Student: The target is a Dabb family protein from Bacillota. The site pairs a polar loop with helices that mix charged and greasy side chains. How can one antibody Fv suit both kinds of surface?

The target sequence is: MIKHIVFWRMKPEANGNDMHTNIKIAAEKLDEVAKQFPKLRSITHHTCIFSGAHYWDYVEEMEFDDLDALKEWAAFPPHKALHDFVESIRTERAAVDYEF

The starting Fv is: VH: QVQLVQSGAEMKKPGASVKVSCKASGYTFTDSYIHWVRQAPGQGLEWMGWIYPKSGNTNYAQKFQDWVTMTRDTSINTAYMELRLRSDDTAVYYCARINGPRIRGAFADWGQGTLVTVSS VL: DIQMTQSPSFLSASVGDRVTITCRASQGIFNMLAWYQQKPGKAPKLLIYAADNLQRGVPSRFGGSGSGTEFTLTISSLQPEDFATYYCQQGLIEPYTFGPGTKVEIK

In silico complex, binder last:
Amino acid sequence: MIKHIVFWRMKPEANGNDMHTNIKIAAEKLDEVAKQFPKLRSITHHTCIFSGAHYWDYVEEMEFDDLDALKEWAAFPPHKALHDFVESIRTERAAVDYEF
Amino acid sequence: QVQLVQSGAEMKKPGASVKVSCKASGYTFTDSYIHWVRQAPGQGLEWMGWIYPKSGNTNYAQKFQDWVTMTRDTSINTAYMELRLRSDDTAVYYCARINGPRIRGAFADWGQGTLVTVSS
Amino acid sequence: DIQMTQSPSFLSASVGDRVTITCRASQGIFNMLAWYQQKPGKAPKLLIYAADNLQRGVPSRFGGSGSGTEFTLTISSLQPEDFATYYCQQGLIEPYTFGPGTKVEIK
């Protein structure tokens, strides 16, 4: 099993939207893409309840069967579209991938 | 009813500047981004950038970054686009609004357009 | 930047005809596509948002479909007032970009 955890810090505004709106769009599209990818075993995502220099704004956690499933996810065209959108709205990204 | 009413047509020479106004009514002016889109005669639509009236923050398309300035006056619900003109800037200039996240990046409301003619 | 293309660039059709216009994005945009009608001397008018949602006040003969990179606008029974140019636009990522337009003439 592979755990994939990603944290983002978001721009205060992008694409003519505020941060709250952009996080909502990203979360909705992530759920849509996840439904199309059966090798994704579990997914959660949450908005941070605090703001400030010590906090990240948004987190997602995913579980995949194996490294091949994670690679397939990375190449999945609907996920690529989501990745491009998130790149346009974020300032920073941190990720941890581990085997369990 | 949402309305965006723009200032009248302008004739200018290259090197001059033009300032086009866009007066909003029928919604809370500070709640929506105002976008500017232009259309050269007989051509398609080109996005120029936006201003957020609440903050005054702007974002310009790379092509316009050094010669457009977008401002607003929240006391009279009016956005402005000022452009330093070159000979190829003849176009109709539109202000437009995206009506909330439900519309998802579509311009639901448009001003009537302002023709700016640049001639030497 | 996301490039938008349209096909055909021009068409001529009779009143009552079914008309289909296609739009392609250079990369995936989900359903974040809008369609506009523009008549000479007028501002664009929003017809369809989010690929298949009819804007308020738009006649039901207009419909949209598609997702990802390929989209269609359909006019089920062309009327004389539908003589116009039609544009698609992606609204996912700035710069927002428009297709080059499809001019529809009534025979």

Tutor: At the start, VH Tyr33, Trp50 and Asn57 and VL Glu94 and Tyr96 meet the target's loop around Glu13 to Asn17. VL Phe30, Leu92 and Ile93 and VH Arg104 lie against its helices. Numbering is sequential along each chain. All structures and binding changes here come from computation, not laboratory measurement.

Student: Consider VL L92F. Does it raise, lower, or preserve predicted binding?

Tutor: It raises it. Both leucine and phenylalanine in this CDR-L3 position rest against target Phe85, but a broad ring probably fits that aromatic neighbor better. This variant becomes the baseline.

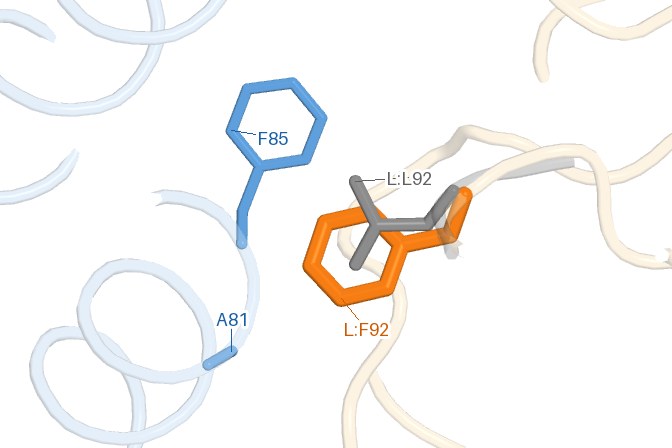
VL L92F near target Ala81 and Phe85, with the old side chain gray, the new one orange and target residues blue. Only one of the repeated predictions is pictured each time, with dashes for its possible hydrogen bonds; some don't hold up in repeat predictions, and the text doesn't count them.

Student: Does VL F92S reduce affinity for the target?

Tutor: Yes, predicted affinity falls sharply, and no reliable complex emerges. Small, polar serine presumably cannot cover target Phe85 as the ring does. Phe92 stays.

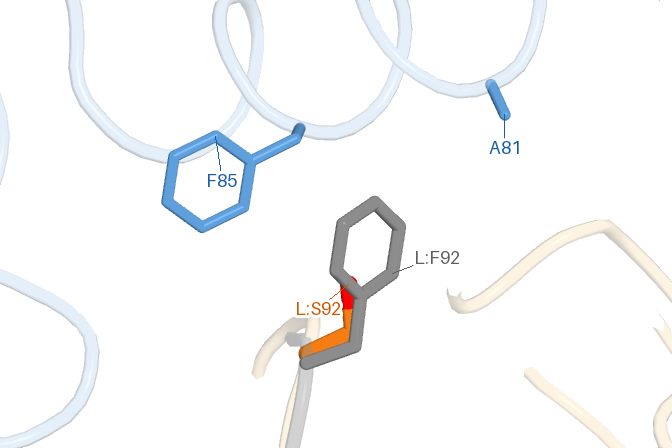
VL F92S near target Ala81 and Phe85.

Student: Does the Fv bind better with VL Y96N?

Tutor: No, it is predicted to bind about the same. Tyr96 in CDR-L3 hydrogen-bonds to the backbone of target Asn15, while the shorter asparagine makes no consistent contact. That bond seems dispensable, but the baseline keeps tyrosine.

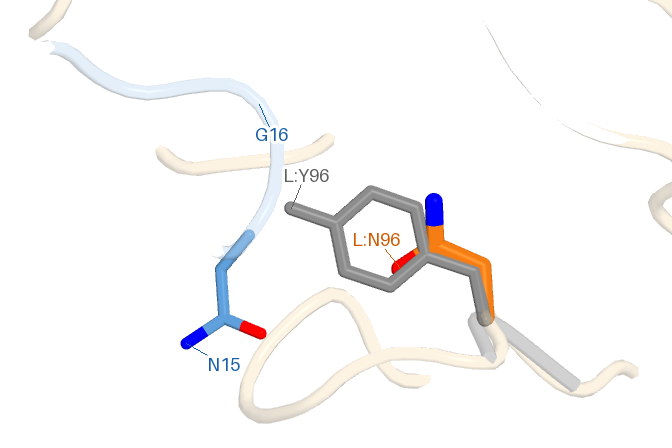
VL Y96N near target Asn15 and Gly16.

Student: What does VH Y33R do to binding?

Tutor: It lowers predicted binding. Tyr33 in CDR-H1 hydrogen-bonds to target Glu13 and lies against Glu13, Gly16 and Asn17. Arginine forms a salt bridge with Glu13 and bonds to the Gly16 backbone, but packs only against Gly16. The ring's wider coverage may be worth more than the charge pair, and Tyr33 remains.

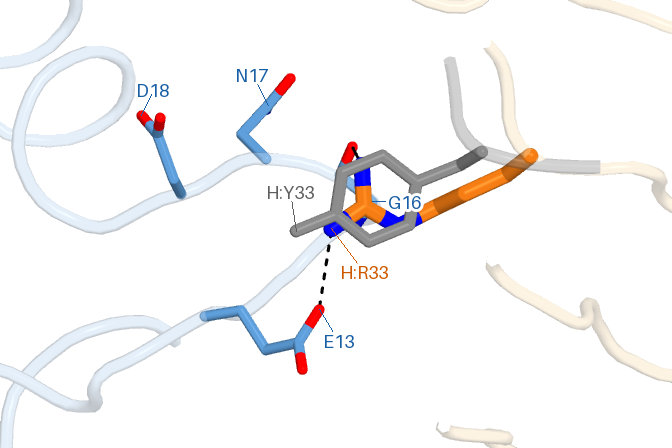
VH Y33R near target Glu13, Gly16, Asn17 and Asp18.

Student: Does VH S55R weaken binding?

Tutor: Yes, modelled affinity decreases. Ser55 in CDR-H2 only grazes target Glu13. Arginine makes a salt bridge with it, but VH Tyr33 loses its hydrogen bond to the same glutamate. The newcomer may disturb an already well-attended residue, so serine stays.

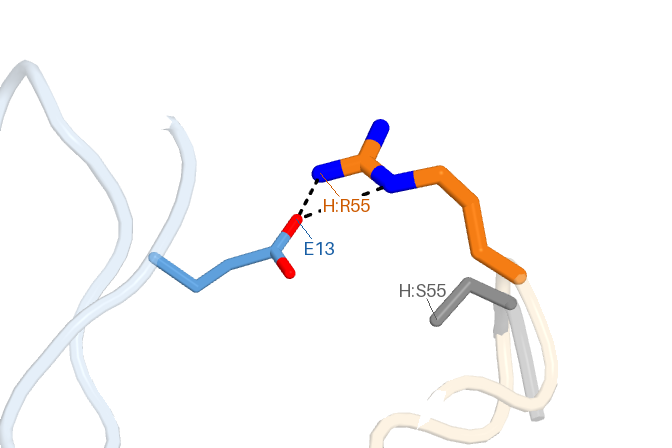
VH S55R near target Glu13.

Student: Is binding better with VH Y33K?

Tutor: No, it is predicted to be far worse, with no dependable placement of the Fv. A flexible lysine probably cannot replace tyrosine's flat surface against the target loop, even with Glu13 nearby. The baseline is unchanged.

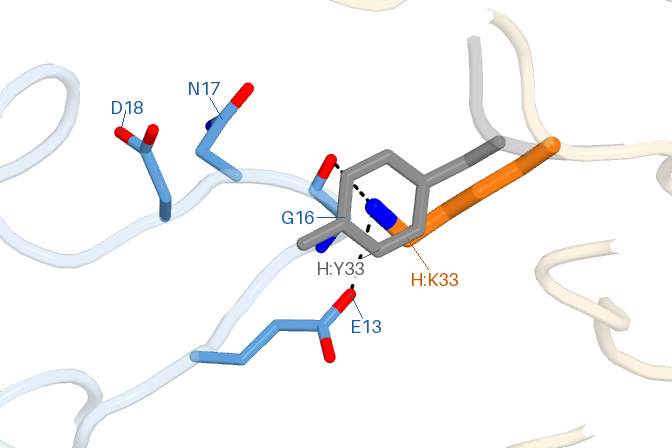
VH Y33K near target Glu13, Gly16, Asn17 and Asp18.

Student: Consider VL F30V. Does binding rise, fall or hold?

Tutor: It falls steeply in the prediction, and the binding arrangement becomes uncertain. Phe30 in CDR-L1 touches target Lys29, Val33, Ala81 and Leu82, bridging two helices. Valine is hydrophobic too, but likely too short to span them. Phe30 is kept.

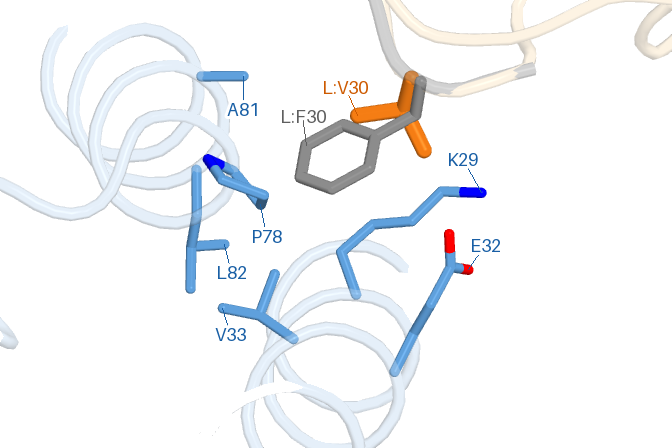
VL F30V, laid onto the earlier design's pose, near target Lys29, Glu32, Val33, Pro78, Ala81 and Leu82.

Student: Does VL F92I reduce affinity?

Tutor: Yes, computed affinity decreases. Isoleucine still touches target Phe85, so contact alone does not explain the loss. Its branched shape may fit less well than the ring, which stays.

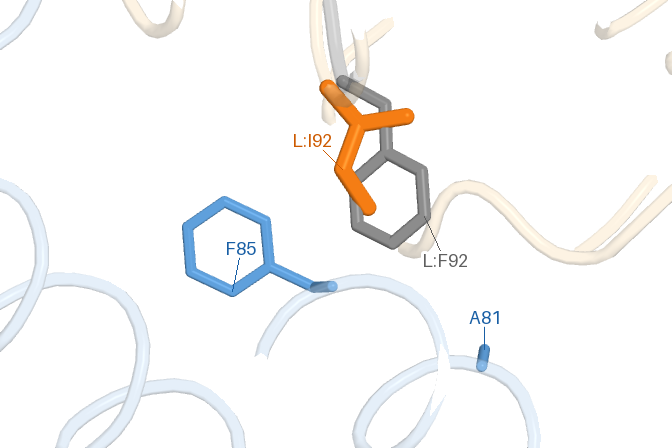
VL F92I near target Ala81 and Phe85.

Student: Does the Fv bind better with VL F92Y?

Tutor: No, much worse by prediction, and no trustworthy complex forms. The only addition to the ring lying against target Phe85 is a hydroxyl, which may lack room or a hydrogen-bond partner there. The baseline retains phenylalanine.

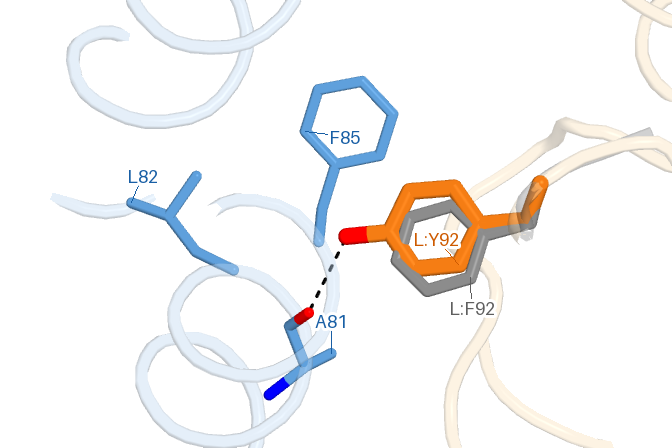
VL F92Y near target Ala81, Leu82 and Phe85.

Student: Take VL F30L. Which way does binding go?

Tutor: Down, in the prediction. Leucine keeps target Lys29, Ala81 and Leu82 but trades Val33 for Pro78. VL Phe92 gains contact with Ala81, while VL Gln27 loses its hydrogen bond to target Asp84. Leucine seems to fill this space better than valine but less well than phenylalanine, which remains.

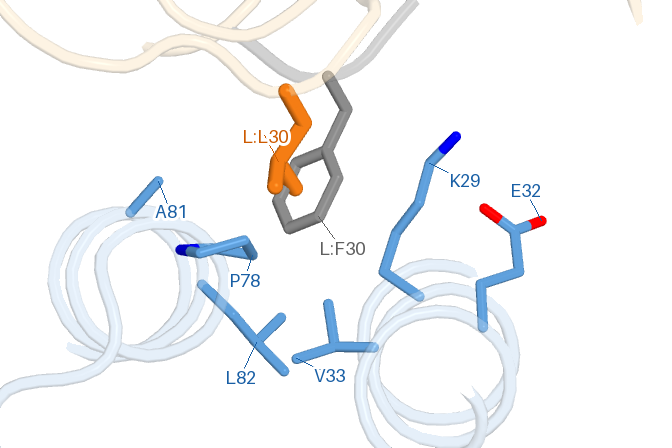
VL F30L near target Lys29, Glu32, Val33, Pro78, Ala81 and Leu82.

Student: Does VL Q27H cost affinity?

Tutor: No, predicted affinity seems steady. Gln27 in CDR-L1 hydrogen-bonds to target Asp84, which histidine merely brushes, and VL Phe92 picks up target Ala81. Either the bond matters little or the new packing offsets it. Glutamine stays.

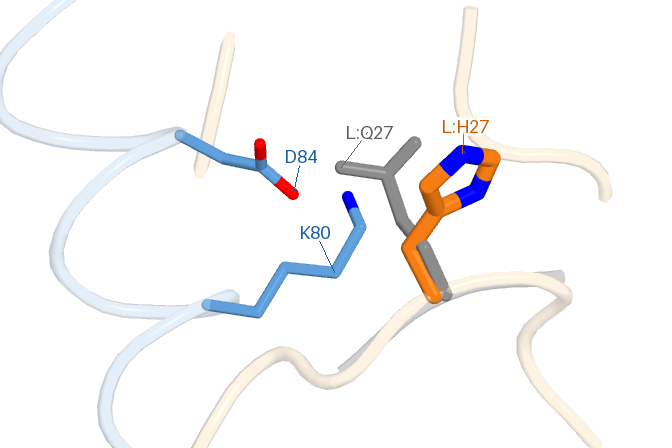
VL Q27H near target Lys80 and Asp84.

Student: Is binding better with VL G28D?

Tutor: No, the prediction is far worse and gives no settled pose. Gly28 in CDR-L1 just grazes target Ala81. Aspartate may bring bulk and charge too close to that nonpolar spot, or the CDR may need glycine's backbone freedom. Glycine is retained.

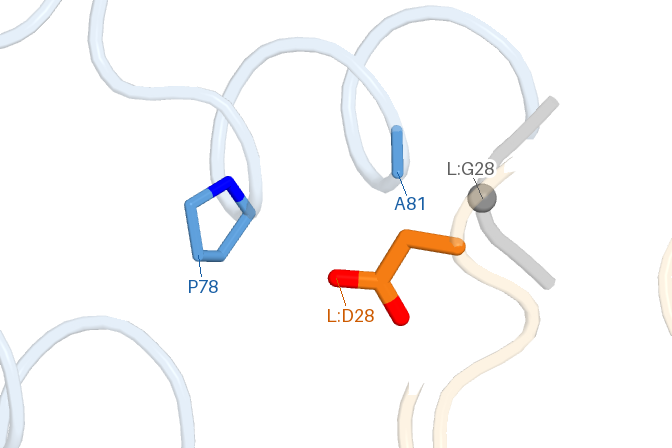
VL G28D near target Pro78 and Ala81.

Student: Consider VL E94Y. Does it raise, lower, or preserve binding?

Tutor: It greatly lowers predicted binding, leaving the complex poorly defined. Glu94 in CDR-L3 lies against target Asn15, bonds to it through its own backbone, and accepts hydrogen bonds from the Asn15 and Gly16 backbone. A bulky ring probably cannot take over the carboxylate's role. The baseline holds.

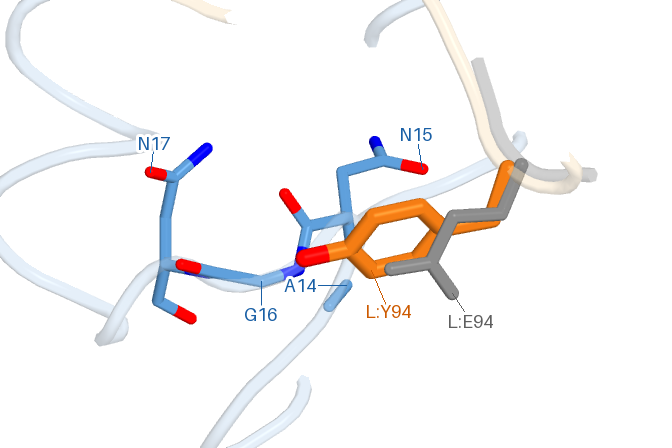
VL E94Y, laid onto the earlier design's pose, near target Ala14, Asn15, Gly16 and Asn17.

Student: Does VL E94D reduce affinity?

Tutor: No, predicted affinity increases. Aspartate keeps the contacts with target Asn15 but gives up the Gly16 bond. VH Tyr33 gains hydrogen bonds to the backbone of target Asn17 and Asp18, and VH Trp50 trades Glu13 for Ala14. The shorter acid may let the target loop settle more comfortably against the Fv. The baseline is now VL L92F/E94D.

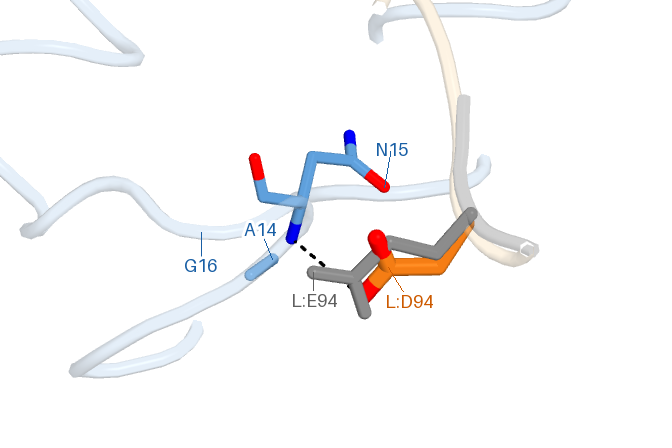
VL E94D near target Ala14, Asn15 and Gly16.

Student: Does the Fv bind better with VH Y33F?

Tutor: Yes, it is predicted to bind better. Phenylalanine gives up tyrosine's hydrogen bonds to target Glu13, Asn17 and Asp18, yet packs against all three and Gly16. VH Trp50 also regains Glu13. Together with the arginine and lysine variants, this suggests that the ring matters more here than polar bonds. Phe33 joins the baseline.

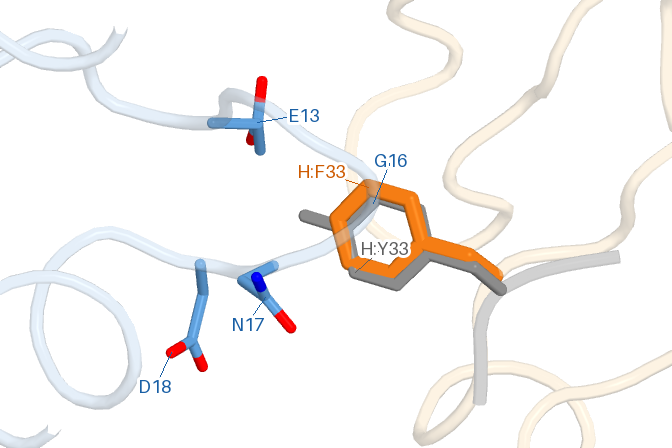
VH Y33F near target Glu13, Gly16, Asn17 and Asp18.

Student: What does VH A108D do to binding?

Tutor: It preserves predicted binding. Neither residue at this CDR-H3 position holds a contact with the target. VH Arg104 loses its salt bridge with target Glu28 and its packing against Ile25, which VH Ile103 now touches. CDR-H3 appears able to rearrange at little cost. Alanine stays.

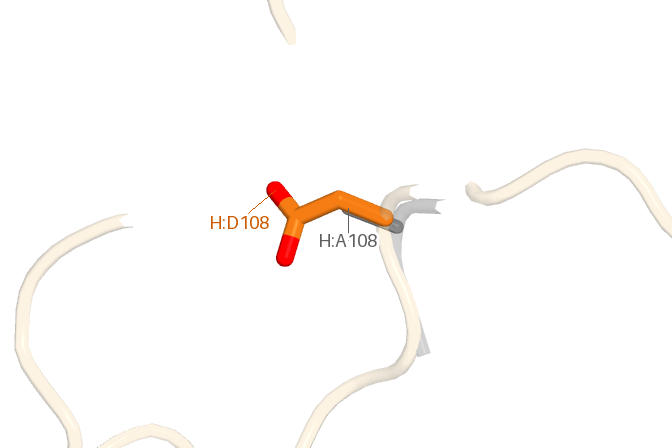
VH A108D, with no target residue close enough to be drawn.

Student: Does VL D94T weaken binding?

Tutor: Yes, modelled affinity drops sharply, and the Fv shifts on the target. Threonine keeps none of aspartate's contacts with target Asn15. VL Tyr96 also stops packing against Asn15, and VH Trp50 leaves Ala14. Since both acids serve here and neither neutral residue does, a carboxylate probably anchors the target loop. Asp94 remains.

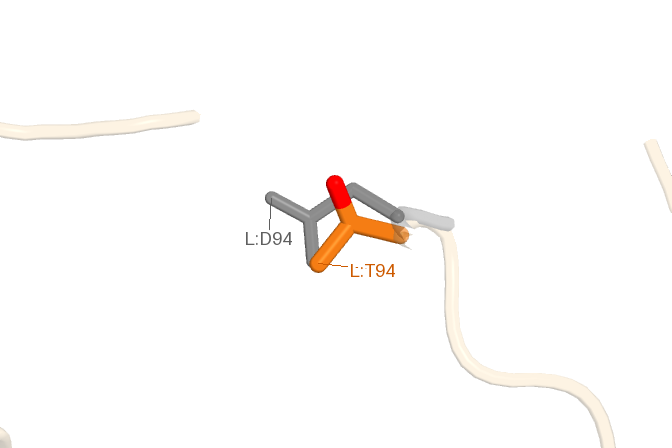
VL D94T, with the old binder laid onto the new pose and no target residue close enough to be drawn.

Student: Is binding better with VL Q55E?

Tutor: No, about the same in the prediction. Neither glutamine nor glutamate at this CDR-L2 position engages the target consistently, so the added charge likely has little to act on. Glutamine is kept.

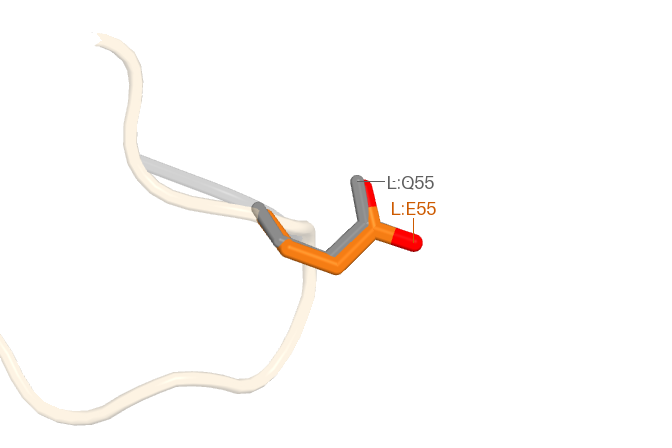
VL Q55E, with no target residue close enough to be drawn.

Student: Which design is best overall?

Tutor: The one carrying VL L92F/E94D and VH Y33F. It is predicted to bind far better than the start, with a confidently modelled interface.

Its sequence is: VH: QVQLVQSGAEMKKPGASVKVSCKASGYTFTDSFIHWVRQAPGQGLEWMGWIYPKSGNTNYAQKFQDWVTMTRDTSINTAYMELRLRSDDTAVYYCARINGPRIRGAFADWGQGTLVTVSS VL: DIQMTQSPSFLSASVGDRVTITCRASQGIFNMLAWYQQKPGKAPKLLIYAADNLQRGVPSRFGGSGSGTEFTLTISSLQPEDFATYYCQQGFIDPYTFGPGTKVEIK

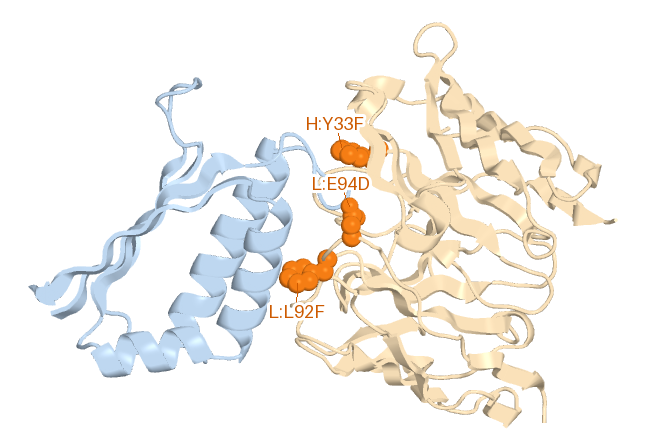
The whole final complex, with the target pale blue, the binder pale orange and side chains that differ from the start as orange spheres.

Student: So what does this target want from a binder?

Tutor: The predictions favor three phenylalanines and a short acid. VL Phe30 spans the helical patch of target Lys29, Val33, Ala81 and Leu82, and VL Phe92 meets target Phe85. On the target loop, VH Phe33 covers Glu13 and Gly16 to Asp18, while VL Asp94 holds the Asn15 backbone. The side-chain hydrogen bonds of VL Gln27 and Tyr96 and the salt bridge of VH Arg104 look more negotiable.

The predictions argue against smaller aliphatic side chains at VL 30 or 92, a hydroxyl at VL 92, aspartate in place of VL Gly28, and losing the acid at VL 94. They also disfavor positive charges at VH 33 or 55, even where these pair with target Glu13.